The binder covers a largely hydrophobic surface on an adenine-specific DNA methyltransferase from Meloidogyne: the exposed edge of a beta sheet, its two faces, and the helices and loops around it.

The target sequence, possibly one domain of the enzyme: MSRAEQRQQLLDLLGDKITKPERTDFNLDRWLEAYDENPQRAAEAYFEYFKNKKSLGLDRPEAYDDFYSKSDMMHYYSIFAQSKPTSDWVNSYDNGIVFVEMGTKDAVKSSKSIRTGEFLQCFFRACEYFLKIVLNHEQKCGKRSFGVAIFDMQVN

The starting design, an 88-residue minibinder: MILIMLFDFPPQKDNYIIPIGENTSEAAEILAKIIARYNPSKEEMRKILKGSIDLYVKILEEKGIYLSEEEIEKMHKKIDEILDKVYS

Here is the predicted structure of the unmutated complex.
Amino acid sequence: MSRAEQRQQLLDLLGDKITKPERTDFNLDRWLEAYDENPQRAAEAYFEYFKNKKSLGLDRPEAYDDFYSKSDMMHYYSIFAQSKPTSDWVNSYDNGIVFVEMGTKDAVKSSKSIRTGEFLQCFFRACEYFLKIVLNHEQKCGKRSFGVAIFDMQVN
Amino acid sequence: MILIMLFDFPPQKDNYIIPIGENTSEAAEILAKIIARYNPSKEEMRKILKGSIDLYVKILEEKGIYLSEEEIEKMHKKIDEILDKVYS
Repeated sequence: MSRAEQRQQLLDLLGDKITKPERTDFNLDRWLEAYDENPQRAAEAYFEYFKNKKSLGLDRPEAYDDFYSKSDMMHYYSIFAQSKPTSDWVNSYDNGIVFVEMGTKDAVKSSKSIRTGEFLQCFFRACEYFLKIVLNHEQKCGKRSFGVAIFDMQVN
Repeated sequence: MILIMLFDFPPQKDNYIIPIGENTSEAAEILAKIIARYNPSKEEMRKILKGSIDLYVKILEEKGIYLSEEEIEKMHKKIDEILDKVYS
């Protein structure tokens, strides 16, 4: 089966669950590559991912309006020292978008200040926002992109 | 020490995690897998890794964190050491 046929079969399986920005060849190839070029397996994995998105309301485009100003994201960033992913931080040599995680400001206080469920929701939202930045960058430049996370493990 | 992780969107696949620290042999093994798949030259790979470090430095500066020239040079030297092991 050709890659073009794999992409079309995946699109047919996903139907209206996959949003227009996600339907690019670059993004369909991510799903196919992750699941052994098997459109059926890729679609099954996407359905589980979609359930998670929908449970957090992230299937709606307005979910990303004022992303860094939402109260839960402001609380999350008050605890965790992270850079904001933007297309300003593109490495021209591989087209990757760099994001830096500097760790928690206080590990003991962070574990007491945020519930596990709240943390997982905010982390998932941040990852989804990062994906939207990658997808938008690809559309503008015509080259495949990806995220690069740099974790600062230095002792203070 | 920093870890450079390539995100495989959506988050379900293995990530390549490259530690830039004292254990350059571990980093070299991981990098060898990337090189086998994409076959970049030593100089191409150096530019990619240096580019990521340069952005890391700039992002820290925007947060008011300023690494010394010695710290930055140490990271670049570790990259060269890793690449020498992989491309030997």

The binder's first strand pairs with the sheet edge through backbone hydrogen bonds, while its second helix lies across target W89, V98 and V100. All structures and outcomes here are computed, with no assay behind them. Each variant changes the binder and is compared with the parent sequence, the best design up to that point.

The first variant is L6M+N15K. Binder L6, on the pairing strand, rests against target V148, while N15 sits in a binder loop with no lasting contact. The modelled interface improves, and this becomes the parent sequence. The methionine touches target F146, and the lysine finds no regular partner. Nearby, binder F7 reaches target F99 and binder D8 forms a salt bridge with target R30. The strand may be better seated, though neither change can be credited alone.

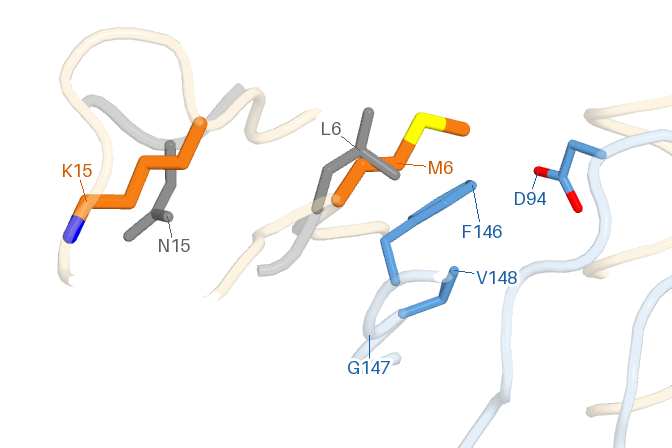
L6M+N15K beside target D94, F146, G147 and V148, with old side chains in gray, new ones in orange and target residues in blue. Only one of the repeated predictions is pictured each time, with dashes for its possible hydrogen bonds; the discussion ignores those that don't recur across predictions.

L3I+M5I puts two beta-branched residues on the strand, where binder L3 touches target F151 and M153, and binder M5 touches target A149 and F151. The variant is predicted to bind worse. The backbone hydrogen bonds survive, but position 3 no longer leans on F151, nor position 5 on A149. Isoleucine generally suits strands, yet its shape may fit these neighbours less well.

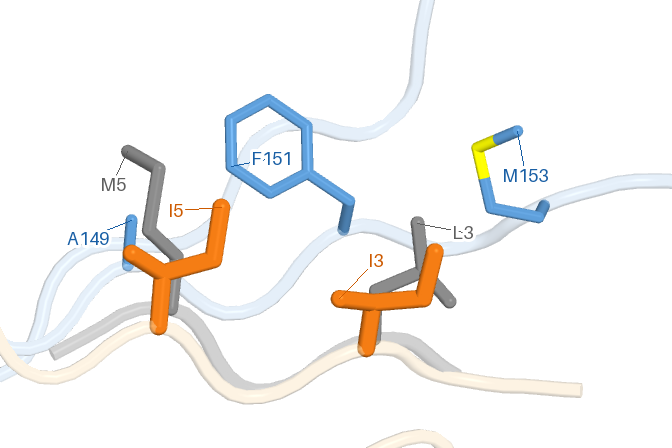
L3I+M5I with target A149, F151 and M153.

In I18V+L60K, the isoleucine on the binder's second strand has no persistent target contact, and the helix leucine lies against target M102. Predicted binding is reduced. The lysine keeps M102 and adds a salt bridge to target D152, but binder K13 loses its bridge to target D36 and binder M5 loses its packing with target A149. A new charge pair apparently cannot offset the other effects.

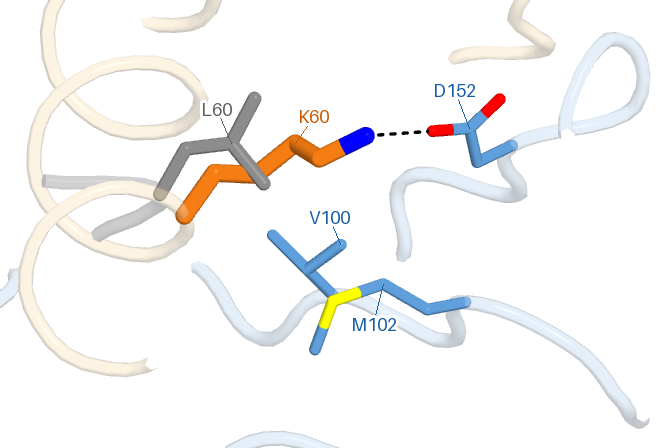
L60K with target V100, M102 and D152.

M5W+F7N+G51F involves both strand and helix. Binder M5 meets target A149 and F151, binder F7 nestles among target F99, F130 and the edge strand, and binder G51 grazes target N91 and Y93. The predicted loss is large. The binder can no longer be placed reliably, so there are no new contacts to read. Losing the aromatic ring at 7 and crowding the other sites are both plausible causes.

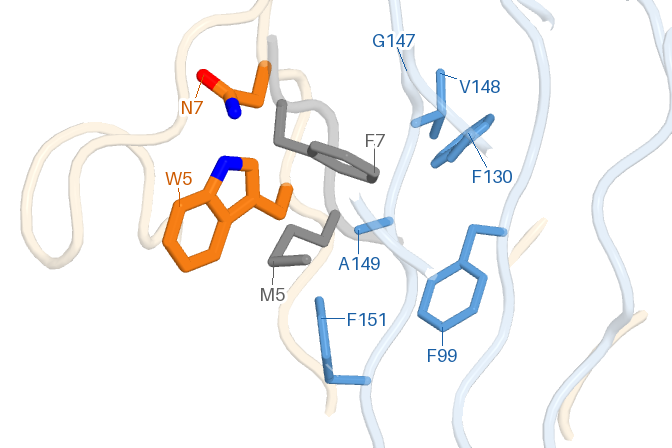
M5W and F7N with target F99, F130, A149 and F151.

P10F+P11M replaces two prolines in the loop after the strand, the first touching target R30 and W31, the second just brushing target A34. The modelled interface deteriorates sharply. The phenylalanine turns to target C127, and the methionine meets target W31 and Y49. Proline restricts the backbone, so the pair may hold a loop shape worth more than these new hydrophobic contacts.

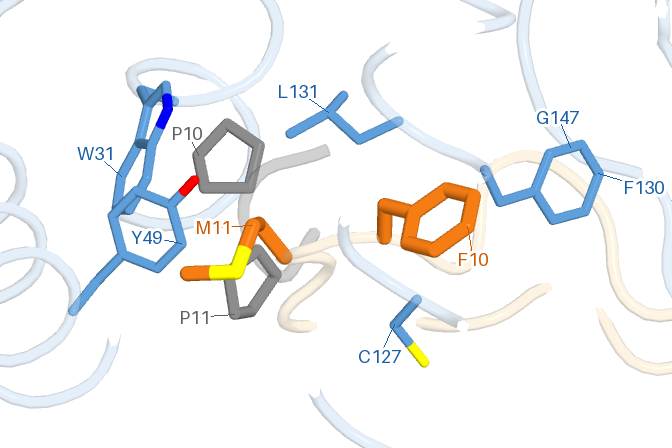
P10F+P11M with target W31, Y49 and C127, the old binder overlaid on the new pose.

Next is I4F+S52L+I59M. Binder I4 skims target V148 to I150, binder S52 hydrogen bonds to target N91, and binder I59 sits on target W89, V98 and V100. This combination is predicted to weaken binding greatly. All three new side chains find contacts, including target F99 for the methionine, but the N91 hydrogen bond disappears and binder I2 leaves target I150. Extra bulk may be a poor trade for a polar bond and a close fit.

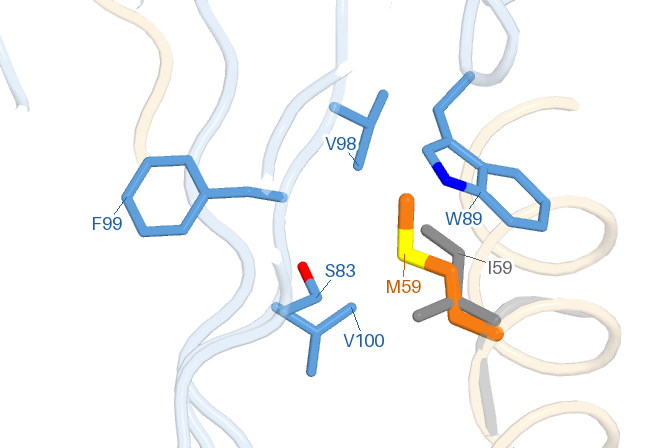
I59M with target W89, V98, F99 and V100.

D8Y+P10Y brings two tyrosines into the loop. The aspartate forms salt bridges with target R30 and R144, and the proline lies against target R30 and W31. Predicted binding is much reduced. Binder Y8 makes a backbone hydrogen bond to target G147, and binder Y10 touches target Y49. Tyrosine cannot replace the charge pairs, and binder I2 and L3 also lose packing, suggesting that the disturbance travels along the strand.

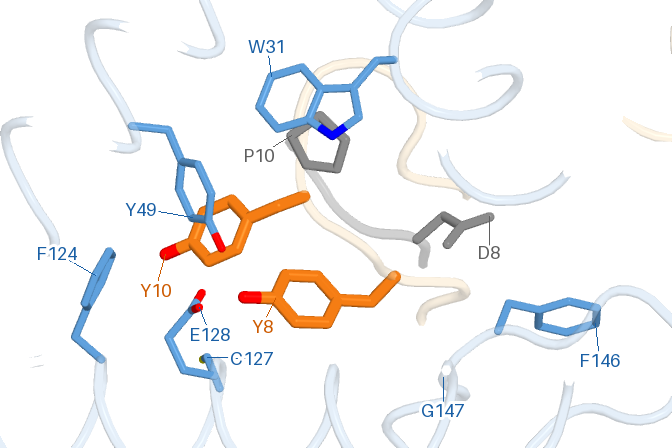
D8Y+P10Y with target W31, Y49, C127 and G147.

On the helix, L55H+Y56S changes a leucine that covers target W89, V90, N91 and V98, and a tyrosine that touches target V100 and I150 while hydrogen bonding to target D152. The result is a large predicted loss. No dependable binding arrangement emerges. Making both positions more polar probably strips the helix of much of its hydrophobic footing.

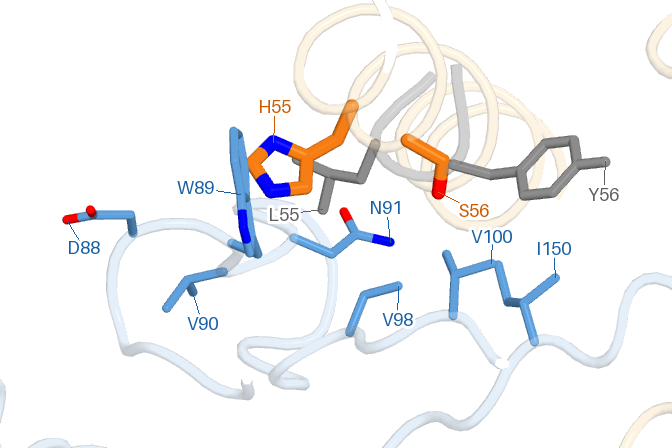
L55H+Y56S overlaid on the parent's pose, with target W89, N91, V98, V100 and I150.

M5F+F9E+K63N alters the strand methionine beside target A149 and F151, a loop phenylalanine against target F130 and L131, and a helix lysine against target S83 and M102. It is predicted to bind far worse. The new ring at 5 keeps the methionine's partners and the asparagine keeps M102, but the glutamate only grazes target R30 and A34. Placing a charge at a hydrophobic patch is a likely contributor.

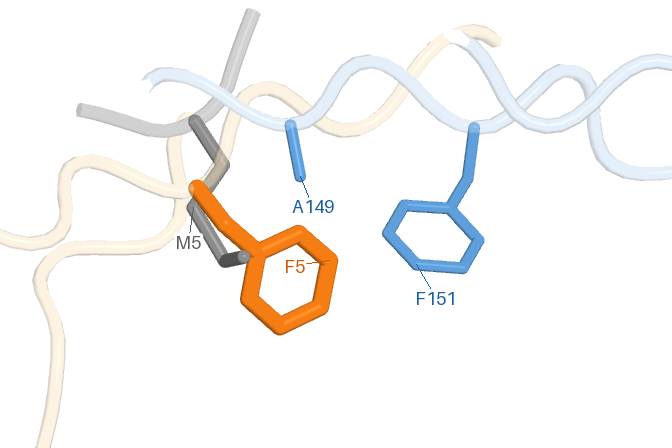
M5F with target A149 and F151.

In I2L+M6S+L55V, the two strand residues touch target I150 and F146 respectively, and the helix leucine covers target W89, V90, N91 and V98. Predicted binding is improved, and all three changes pass into the parent sequence. Binder L2 adds target D152, the serine retains F146, and the valine gives up only V90. Binder K15 and Y16 now reach target F146, with the tyrosine also hydrogen bonding to target D94. A smaller residue at 6 may make room for them, although it is not tested alone.

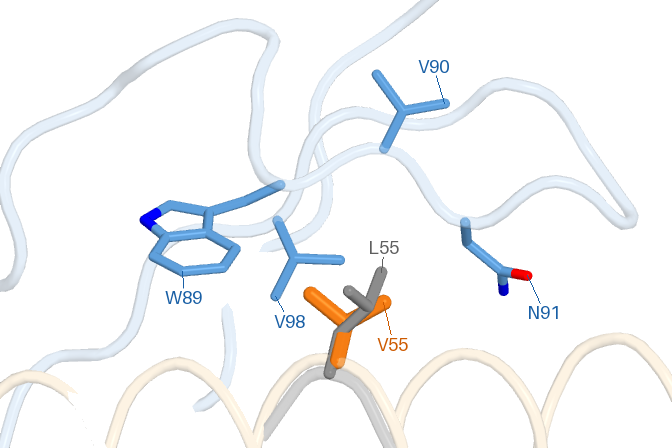
L55V with target W89, V90, N91 and V98.

I4Q+M5F+D8T starts from this new parent sequence, where binder I4 touches target I150, binder M5 shares a backbone hydrogen bond with target A149, and binder D8 pairs with target R30 and R144. The modelled interface deteriorates badly. The glutamine meets target F151, positions 5 and 8 lose regular contact, and binder M1 loses its backbone bond to target M153. The strand seems to have slipped out of its pairing.

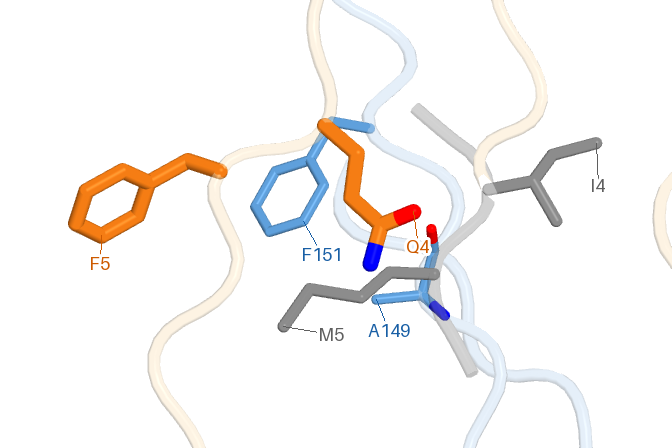
I4Q and M5F with target A149 and F151, the old binder overlaid on the new pose.

F7Y+K15L+L60E changes the ring lodged by target F99 and F130, the lysine on target F146, and the leucine on target M102. A large predicted loss follows. The tyrosine keeps its backbone bond but loses both aromatic neighbours, binder residues 15 and 16 lose contacts, and the glutamate lands near target D152. An ill-fitting hydroxyl and repulsion between negative charges could both contribute.

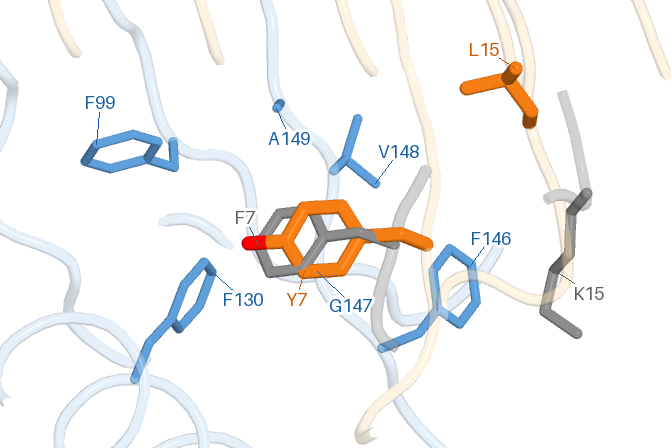
F7Y and K15L with target F99, F130, F146 and G147.

F7Q+E62Q puts glutamine in place of that same ring and of a helix glutamate resting on target W89. The variant is predicted to bind much worse. Binder Q62 still touches W89, whereas binder Q7 retains only target G147, and binder K15 and Y16 come away from target F146. The contacts point to the missing ring as the likelier cause.

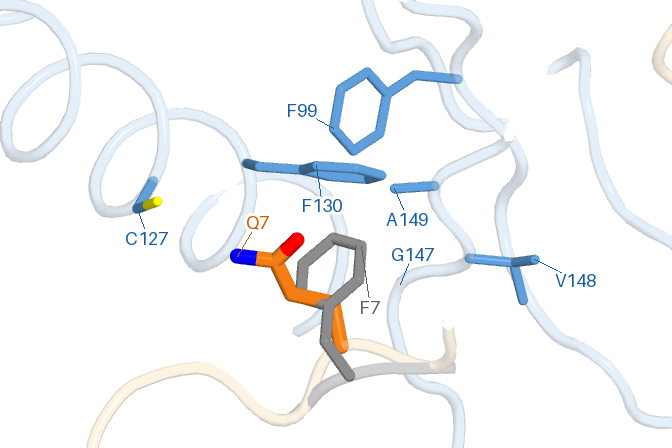
F7Q with target F99, F130, G147 and A149.

In M5I+F9L+P11E, the methionine pairs through its backbone with target A149, the phenylalanine touches target C127, F130 and L131, and the proline brushes target A34. The changes are predicted to weaken binding. The isoleucine adds target F151 and the glutamate hydrogen bonds to target Y35, but the leucine loses C127. Binder D8 also gives up its bridge to target R30 and approaches target E33, so a shifted loop may be matching charges less well.

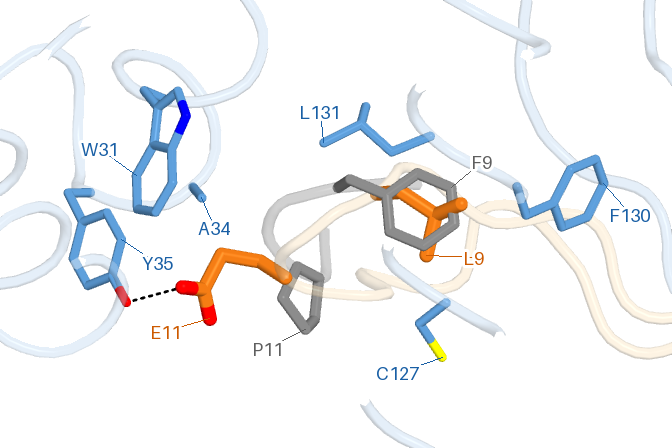
F9L and P11E with target W31, Y35, C127, F130 and L131.

L3F+I59L swaps one hydrophobic residue for another at two sites, the first facing target F151 and M153, the second target W89, V98 and V100. Predicted binding falls steeply. Both replacements keep the same partners, so their own contacts do not explain the result. Farther away, binder K15 and Y16 lose target F146, and the tyrosine's bond to target D94 goes too.

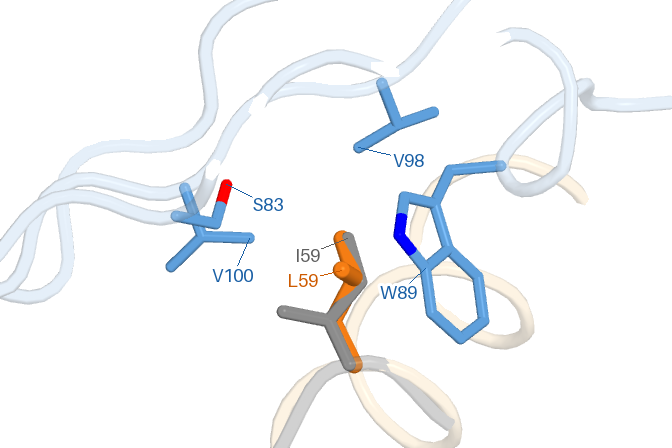
I59L with target S83, W89, V98 and V100.

M5Q+F7H+Y56L replaces the methionine paired with target A149, the ring beside target F99 and F130, and the tyrosine spanning target V100, I150 and D152. The modelled interface deteriorates greatly. The backbone bonds at 5 and 7 hold, but the histidine misses both target phenylalanines and the leucine cannot hydrogen bond to D152. Lost aromatic packing and the missing hydroxyl may each play a part.

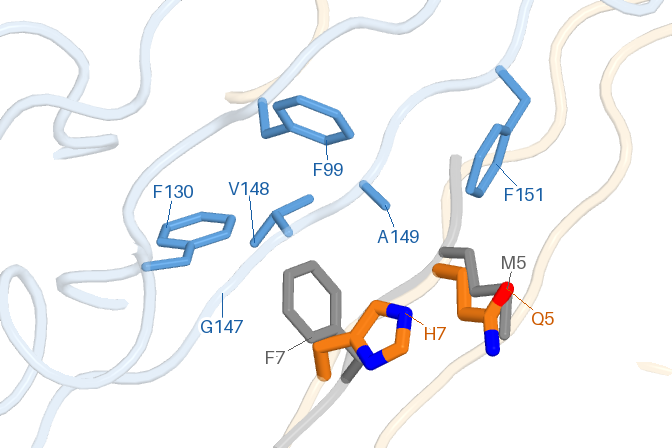
F7H and M5Q with target F99, F130, A149 and F151.

The best design overall comes from L6M+N15K followed by I2L+M6S+L55V. It differs from the start by I2L+L6S+N15K+L55V and is predicted to bind far better, with a confidently modelled interface.

Its sequence: MLLIMSFDFPPQKDKYIIPIGENTSEAAEILAKIIARYNPSKEEMRKILKGSIDVYVKILEEKGIYLSEEEIEKMHKKIDEILDKVYS

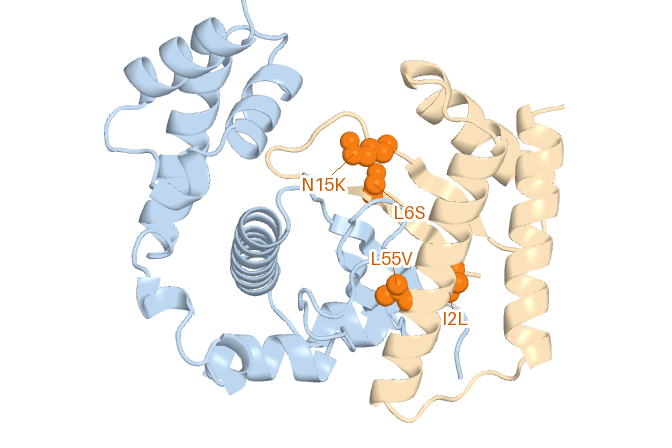
The final complex, with the target in pale blue, the binder in pale orange and side chains that differ from the start as orange spheres.

Against this target, the predictions favor a binder strand that extends the sheet, with positions 1, 3, 5 and 7 hydrogen bonding to the backbone of target M153, F151, A149 and G147. They favor leucine at 3, methionine at 5 and phenylalanine at 7, whose ring meets target F99 and F130. A small residue at 6 fits alongside binder K15 and Y16 around target F146. In the binder loop, the preferred pattern is aspartate at 8 for target R30 and R144, phenylalanine at 9 for target F130 and L131, and prolines at 10 and 11.

On the binder helix, the predictions favor serine at 52 for target N91, compact hydrophobic residues at 55 and 59 over target W89 and V98, tyrosine at 56 for target D152, and leucine at 60 for target M102. Every variant combines changes, so these individual preferences remain inferences. The choices to avoid, all linked to predicted losses, are polar replacements at 7, charges at 9 or 60, removal of the loop's aspartate or prolines, and added bulk that gains a local contact while loosening others.